# Shaping a minibinder for a transposase zinc-finger protein

A histidine sits in a loop of the target, offering a ring that can both pack against side chains and form hydrogen bonds. It belongs to the transposase IS204/IS1001/IS1096/IS1165 zinc-finger domain-containing protein from Bacillota, at a site rich in lysine and arginine.

Target sequence, possibly one domain of the protein: MEELITLLDENLVCTSTDISADFIRFSVASTRKECVCPSCQQVSSRIHSRYSRNFQNLPIQDKKVVIILSNRKMFCDNASCHRTTFTETFPFLDNKAKKTRRLKETILEVSLTQSSVSAAAYLSQHVVDVKKSTICNYQKKKSTVHK

Starting minibinder, 94 residues: QTLEEAANDYVKDIFQLYEESEYAEIVNAAIEKLVSLPADAPDEEMKRVLDEGMQLYFKEETTPEDASPREFYFKHKDEDLALVVEFIRKFRAQ

Backbone model:
Amino acid sequence: MEELITLLDENLVCTSTDISADFIRFSVASTRKECVCPSCQQVSSRIHSRYSRNFQNLPIQDKKVVIILSNRKMFCDNASCHRTTFTETFPFLDNKAKKTRRLKETILEVSLTQSSVSAAAYLSQHVVDVKKSTICNYQKKKSTVHK
Amino acid sequence: QTLEEAANDYVKDIFQLYEESEYAEIVNAAIEKLVSLPADAPDEEMKRVLDEGMQLYFKEETTPEDASPREFYFKHKDEDLALVVEFIRKFRAQ
């Protein structure tokens, strides 16, 4: 179980696992001692607060995977920076996303050959609960990421 | 980077707003109103403008799978609204 989370990110540790009939829930926390402010690039080790952030990954053995992250909001220690706080981030997960990058990529790949309604039905049965509107939003963002 | 763009990024980060929300324009409108206030607007007026938008957003955004951003906002809003106001004042002072 811990090895699966290490494959996701080397800076995460699994603190518990809950396996039910339809879901696997991993509780995870960051092992980083320091985080980098995205605005000024200065390092910080001062935690402002913690909060629960839930997001989904690809399924394991037909069970849907939920990751429950005890995420951190850090102080920026640079008095010249506009930010007083910033959120710890991870490469596998876009800011504010409810699905890992790999899962979003899978959703988009399935959607290339089907309507959003058809894709949502297939994905919800086999991969992840997802609405047609979420798929459409991902498609809009992909097509407008650009110049 | 404009003030409106920078404030938008910070507000969405600090409040952990759901990227897939169909109600994102409520927040965008609140931020536009906030940054359009006179530079000498009282801190409490700035906080009120943003809070009104955020409360409307959370009234409409009721995604059942994730109540965490709503709970975080109401638990910490006095401090977090003050942080957004401070951000705007620092940005303008550059």
């Amino acid at each position: 179980m811990e090895e699966l989370i290490t494959l996701l990110d080397e800076n995460l540790v699994c603190t518990s696992t809950d396996i039910s009939a339809d879901f696997i829930r991993f509780s995870v926390a960051s092992t980083r001692k320091e985080c980098v402010c995205p605005s000024c690039q200065q390092v910080s080790s001062r935690i402002h607060s913690r909060y629960s952030r839930n997001f989904q990954n690809l399924p394991i053995q037909d069970k849907k995977v939920v990751i429950i992250l005890s995420n951190r909001k850090m102080f920026c220690d640079n008095a010249s920076c506009h930010r007083t706080t910033f959120t710890e981030t991870f490469p596998f997960l876009d800011n504010k996303a409810k699905k890992t990058r790999r899962l979003k990529e899978t959703i988009l790949e399935v959607s290339l050959t089907q309507s959003s309604v058809s894709a949502a039905a297939y994905l919800s049965q086999h991969v992840v609960d997802v609405k047609k509107s979420t798929i459409c939003n991902y498609q809009k963002k992909k097509s407008t990421v650009h110049k | 980077q404009t003030l409106e763009e920078a404030a938008n990024d910070y507000v969405k980060d600090i409040f952990q707003l759901y990227e897939e929300s169909e109600y994102a324009e409520i927040v965008n409108a609140a931020i536009e109103k906030l940054v359009s206030l006179p530079a000498d607007a009282p801190d409490e007026e700035m906080k009120r403008v943003l809070d009104e938008g955020m409360q409307l957003y959370f009234k409409e955004e009721t995604t059942p799978e994730d109540a965490s951003p709503r709970e975080f906002y109401f638990k910490h809003k006095d401090e977090d609204l003050a942080l957004v106001v401070e951000f705007i004042r620092k940005f303008r002072a550059q």

All structures and outcomes here come from prediction, and none from measurement. Mutations always refer to the binder, and each candidate is compared with its parent, the best design so far.

## Candidate 1: p.Phe87Glu

What happens when a phenylalanine in helix 4 becomes acidic?

Result: The candidate is much less likely to bind, by the model, and is dropped. Binder Phe87 rests against target His82 and Arg83, whereas the mutant cannot be placed reliably. Despite the nearby positive charge, this spot seems to need nonpolar packing.

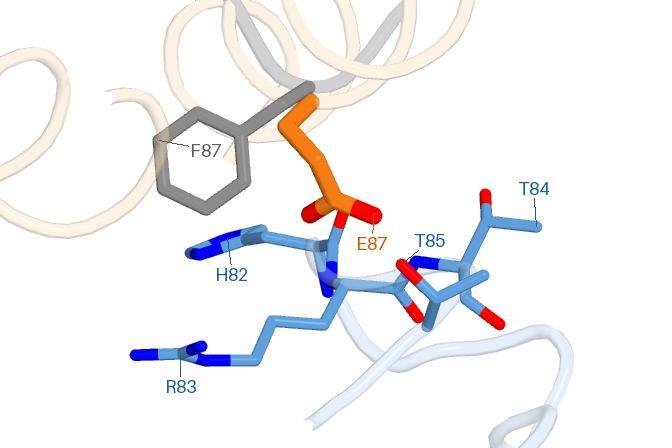
The p.Phe87Glu variant is overlaid on the parent's pose, with the old side chain gray, the new one orange, and target His82, Arg83, Thr84 and Thr85 blue. Only one of the repeated predictions is pictured each time, with dashes for its possible hydrogen bonds; some don't hold up in repeat predictions, and the text doesn't count them.

## Candidate 2: p.Thr63Asp + p.Ser68Gln

How does an acid in a loop fare alongside a longer polar side chain in helix 4?

Result: Binding is more likely, by the model, and this becomes the parent. Binder Asp63 grazes target Lys98, as threonine does, and also Lys131. Binder Gln68 packs against target Ser52, replacing serine's hydrogen bond to that backbone. Negative charge may suit the lysines, but neither mutation is tested alone.

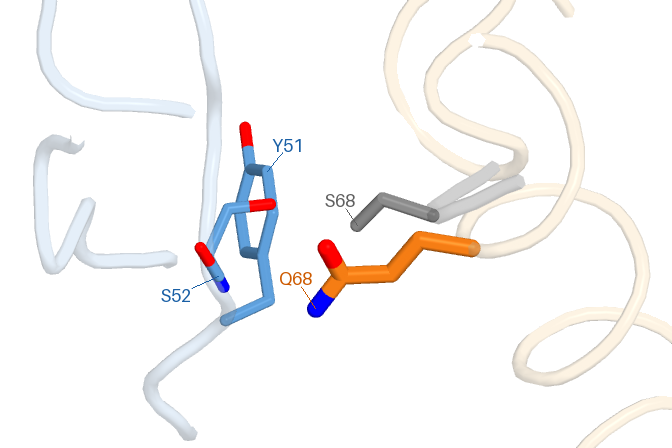
The p.Ser68Gln mutation is shown beside target Tyr51 and Ser52.

## Candidate 3: p.Leu17Ser + p.Glu86Lys

What if a loop leucine turns polar while a charge in helix 4 reverses?

Result: The model finds binding about as likely, so the parent stays. Binder position 17 remains at the fringe of target Lys96, and Lys86 hydrogen-bonds to target Thr84 as glutamate does. Threonine's hydroxyl can donate or accept, which may explain the tolerance.

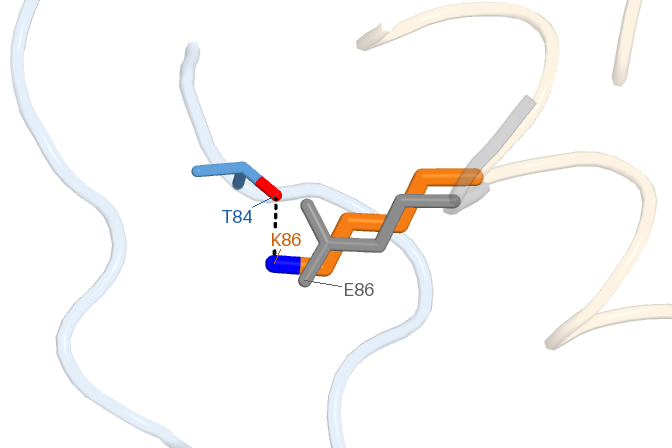
Target Thr84 appears with p.Glu86Lys.

## Candidate 4: p.Asp66Tyr

What comes of exchanging an acid in helix 4 for an aromatic ring?

Result: The predicted chance of binding is essentially unchanged, and the parent is kept. Binder Asp66 forms a salt bridge with target Lys98, while Tyr66 packs against it. Lysine has both a charged tip and a hydrocarbon stem, so the trade may be even.

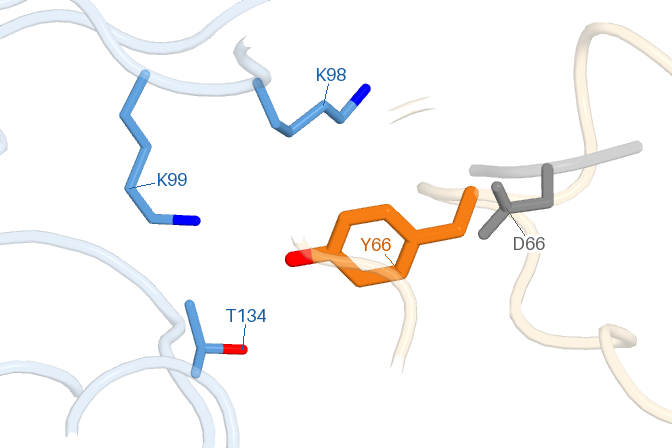
The p.Asp66Tyr mutation is drawn with target Lys98, Lys99 and Thr134.

## Candidate 5: p.Phe87Trp + p.Phe91Leu

Suppose one phenylalanine in helix 4 grows and another shrinks: what follows?

Result: By the model, this pair is far less likely to bind, and it is discarded. Both original rings lean on target His82, and the mutant has no dependable bound arrangement. Tryptophan may crowd the histidine, or leucine may leave a gap.

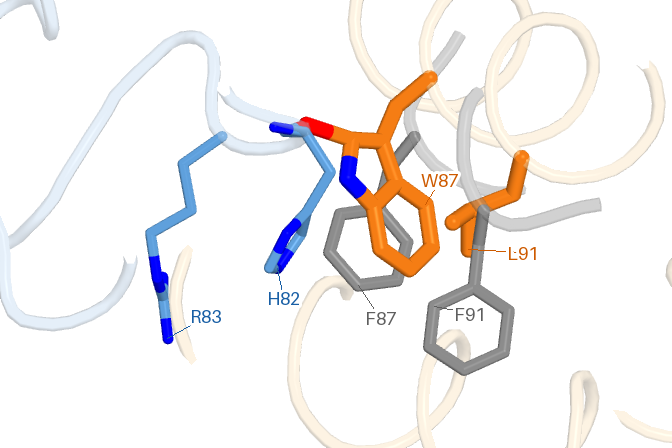
Target His82 and Arg83 accompany p.Phe87Trp + p.Phe91Leu.

## Candidate 6: p.Gln16Phe + p.Asp66Tyr + p.Phe87Met

How does a loop phenylalanine combine with tyrosine and methionine in helix 4?

Result: The combination is more likely to bind, by the model, and all three mutations carry forward. Binder Phe16 keeps glutamine's contact with target Tyr51 and also reaches Lys73 and Thr87. Binder Tyr66 again trades a salt bridge for packing against target Lys98, while the flexible, nonpolar Met87 keeps target His82 but leaves Arg83. This comparison alone cannot divide the credit.

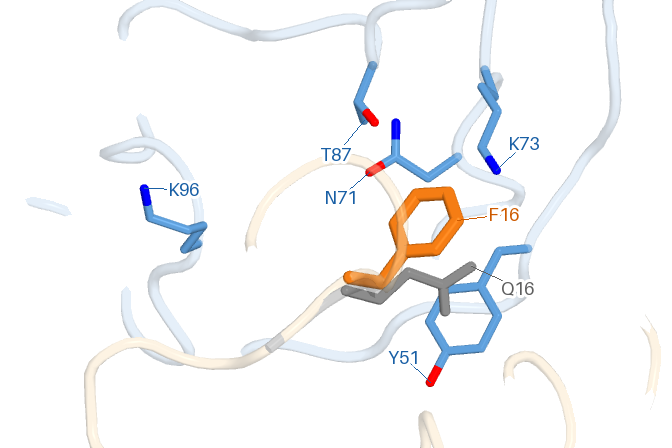
The p.Gln16Phe mutation appears among target Tyr51, Lys73 and Thr87.

## Candidate 7: p.Asp13Glu + p.Glu65Asp

What if an acid in helix 1 lengthens and one in helix 4 shortens?

Result: Binding becomes much less likely, by the model, and the parent stands. Binder Glu13 keeps the salt bridge to target Arg83 but loses the hydrogen bond to the Thr87 side chain. Binder Asp65 stops packing against target Lys98, and binder Tyr10 loses its bond to the target Thr84 backbone. With charge unchanged, geometry is the probable cause.

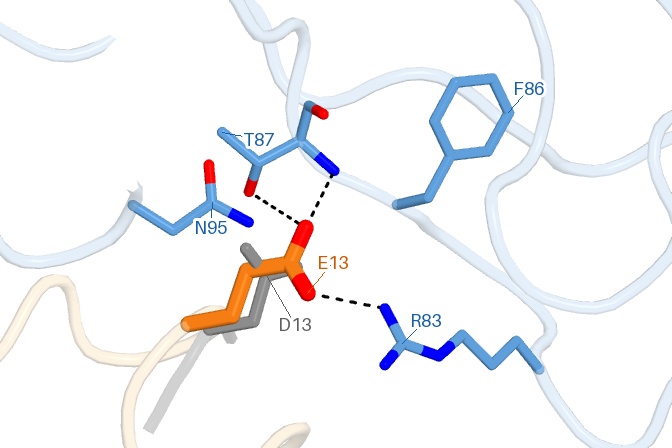
Target Arg83, Phe86 and Thr87 are drawn around p.Asp13Glu.

## Candidate 8: p.Leu17Ile + p.Asp63Trp + p.Glu79Leu

What do isoleucine and tryptophan in loops, plus leucine in helix 4, bring?

Result: The model rates this candidate less likely to bind, so it is set aside. Binder position 17 still only skims target Lys96. Removing the two acids costs a salt bridge to target Lys131 and a hydrogen bond to target His48, and neither replacement finds a lasting partner. Binder Asp80 also loses its bridge to target Lys73. These polar losses may add up.

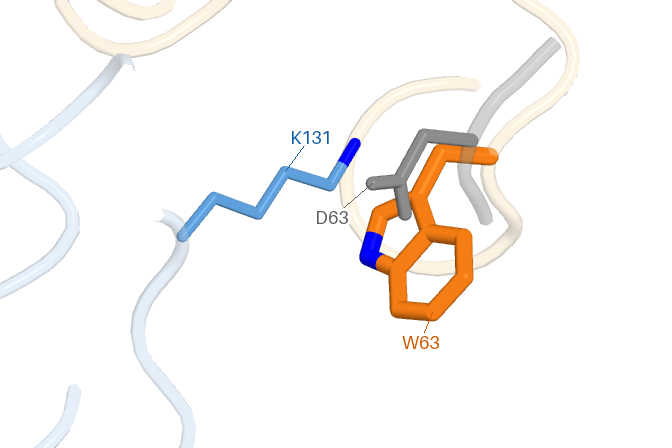
The p.Asp63Trp mutation is shown with target Lys131.

## Candidate 9: p.Asp13Glu

What does the longer acid in helix 1 do alone?

Result: It leaves the design less likely to bind, by the model, and is not kept. Binder Glu13 retains aspartate's bonds to target Arg83 and Thr87, even adding packing against Phe86 and Thr87. Yet binder Tyr10 again loses its bond to the target Thr84 backbone, suggesting that the extra methylene disturbs the neighboring fit.

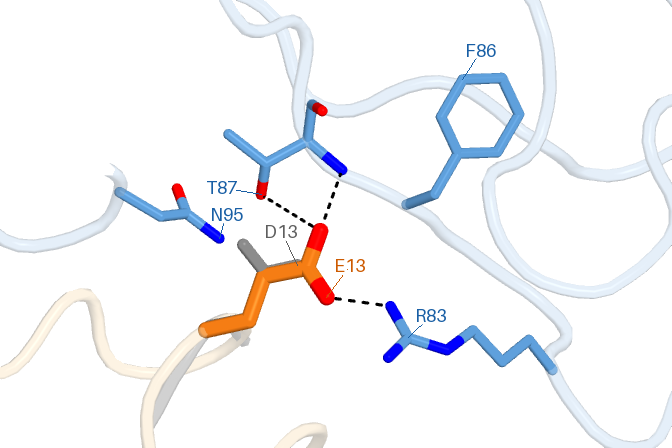
Here p.Asp13Glu appears with target Arg83, Phe86, Thr87 and Asn95.

## Candidate 10: p.Tyr10Trp + p.Asp13Glu + p.Gln94Phe

How does that glutamate fare with tryptophan in helix 1 and phenylalanine at the C-terminus?

Result: Predicted binding is far less likely, and the parent remains. The mutant has no trustworthy placement. In the parent, binder Tyr10 packs against target Arg83 and hydrogen-bonds to Thr84 and Thr85, while binder Gln94 merely brushes target Ser80 and His82. Losing tyrosine's hydroxyl may compound the cost of Glu13, though that is not isolated.

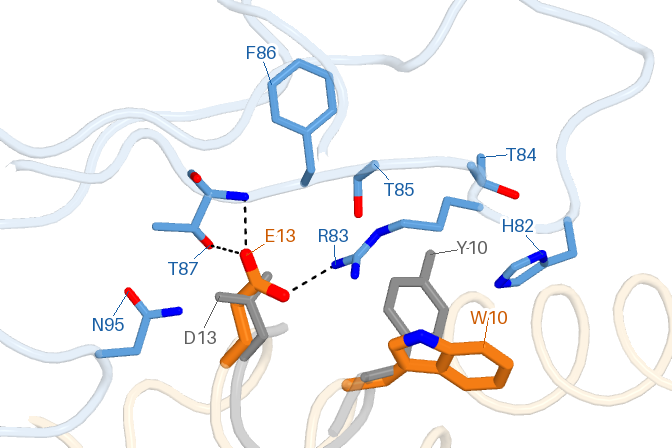
The p.Tyr10Trp + p.Asp13Glu pair is shown along target His82 through Thr87.

## Candidate 11: p.Phe16Gln

What happens when loop position 16 returns to glutamine?

Result: The design is about equally likely to bind, by the model, so Phe16 stays. Glutamine keeps target Tyr51 and gives up packing against Lys73 and Thr87, apparently at little cost. This candidate differs from candidate 4 only by Met87, which points indirectly to methionine for candidate 6's gain. The contacts do not show why.

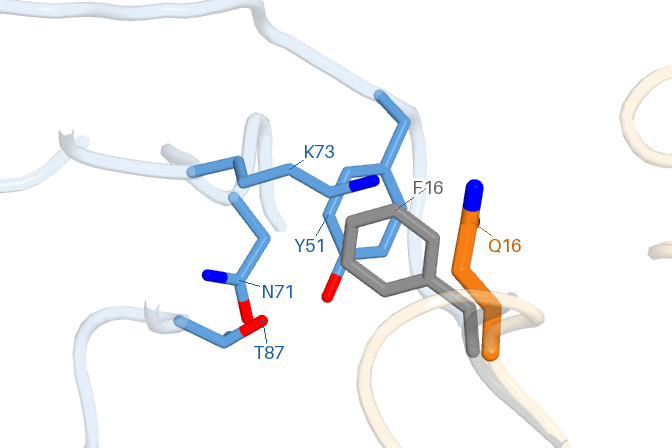
Target Tyr51, Lys73 and Thr87 frame p.Phe16Gln.

## Candidate 12: p.Gln68Asp + p.Glu79Asp

How does helix 4 take two new aspartates?

Result: The modelled likelihood of binding holds roughly level, and the parent is retained. The binder loses hydrogen bonds from position 68 to the target Ser52 backbone and from position 79 to target His48, plus Asp80's bridge to target Lys73. The shorter side chains may fall out of reach, but these contacts seem dispensable.

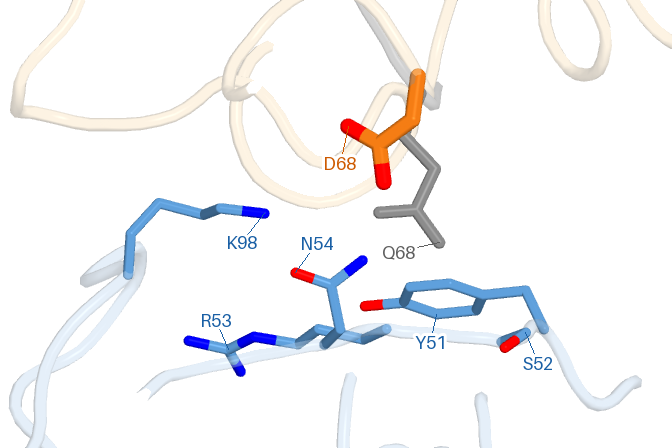
The p.Gln68Asp mutation is drawn with target Tyr51, Ser52 and Asn54.

## Candidate 13: p.Leu83Lys

What if a leucine in helix 4 gives way to a positive charge?

Result: By the model, the mutant is less likely to bind, so leucine stays. Binder Leu83 packs against target Thr84, whereas lysine hydrogen-bonds to target His48. Binder Tyr10, Asp80 and Glu86 also lose polar contacts. Leucine's packing may help seat the surrounding interface.

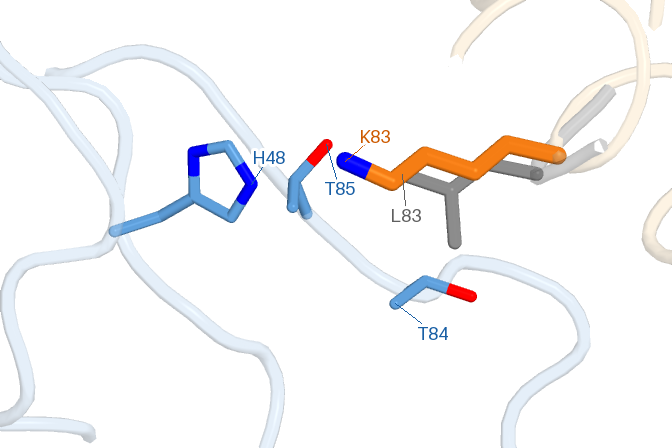
Target His48, Thr84 and Thr85 appear with p.Leu83Lys.

## Candidate 14: p.Glu20Tyr + p.Glu86Lys

What follows when a loop glutamate turns aromatic and one in helix 4 turns basic?

Result: The model makes binding much less likely, and neither mutation is kept. No convincing complex emerges. In the parent, binder Glu20 nestles among target Ala97, Lys98, Thr134 and Tyr138, hydrogen-bonding to Tyr138 and the Lys98 backbone. Since binder Lys86 is tolerated beside target Thr84 in candidate 3, suspicion falls on the bulky Tyr20, without proof.

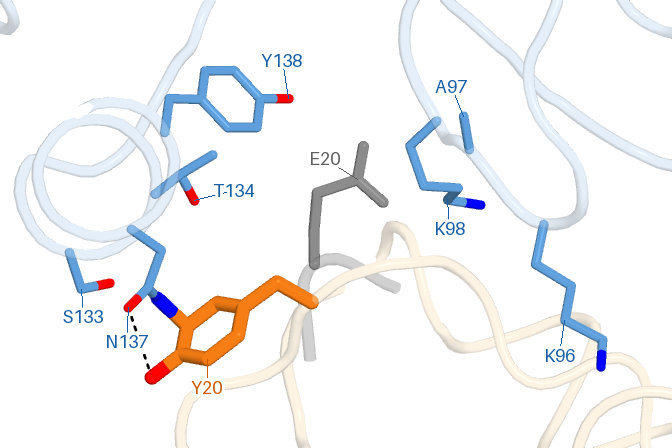
The p.Glu20Tyr mutation is shown among target Ala97, Lys98, Thr134 and Tyr138.

## Candidate 15: p.Lys12Tyr

How does tyrosine compare with lysine in helix 1?

Result: This candidate is more likely to bind, by the model, and becomes the parent. Both side chains pack against target Lys96, but tyrosine plausibly does so without charge repulsion. Binder Asn8 gains a hydrogen bond to the same lysine, although binder Glu19 loses its salt bridge to target Lys104.

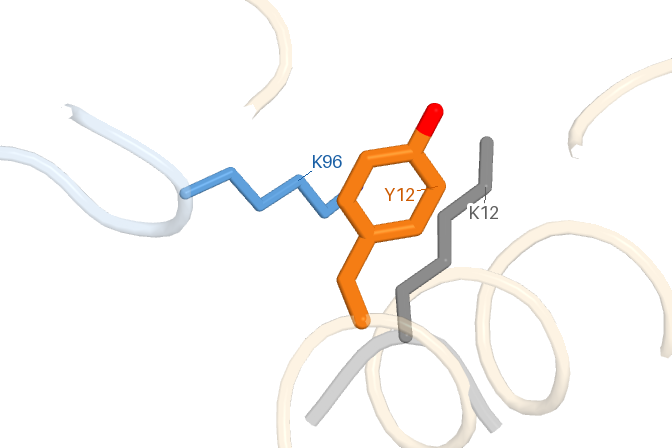
Target Lys96 is drawn beside p.Lys12Tyr.

## What this target wants from a binder

Candidate 15 is the best overall and, by the model, far more likely to bind than the start. It carries p.Lys12Tyr + p.Gln16Phe + p.Thr63Asp + p.Asp66Tyr + p.Ser68Gln + p.Phe87Met, and its interface is predicted with confidence.

Final sequence: QTLEEAANDYVYDIFFLYEESEYAEIVNAAIEKLVSLPADAPDEEMKRVLDEGMQLYFKEETDPEYAQPREFYFKHKDEDLALVVEMIRKFRAQ

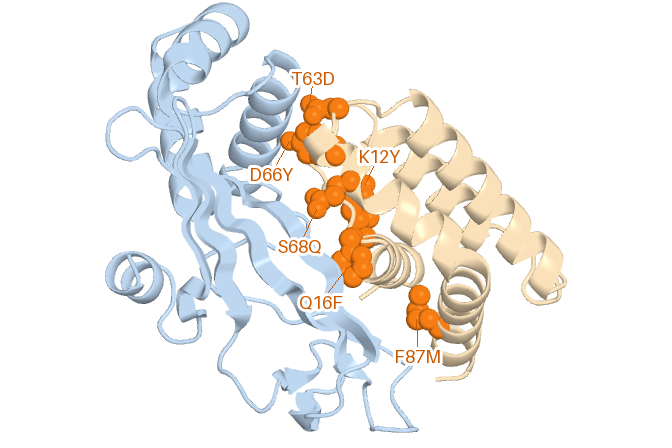
The whole final complex shows the target in pale blue and the binder in pale orange, with side chains that differ from the start as orange spheres.

The predictions favor a close fit along target His82 through Thr87. On the binder, that means a short acid at 13, leucine at 83 and a nonpolar side chain at 87, probably best methionine. They also favor tyrosine over lysine at 12, facing target Lys96. Evidence from combined mutations, which is less certain, supports keeping binder Tyr10, Glu20, Asp63 and Phe91. Positions 16, 17, 66, 68, 79 and 86 appear more forgiving.

The predictions disfavor glutamate at binder positions 13 and 87, lysine at 83 and, more tentatively, larger aromatics at 10, 20, 63 and 87. Even on this positively charged surface, they seem to reward an acid only where its length and placement fit.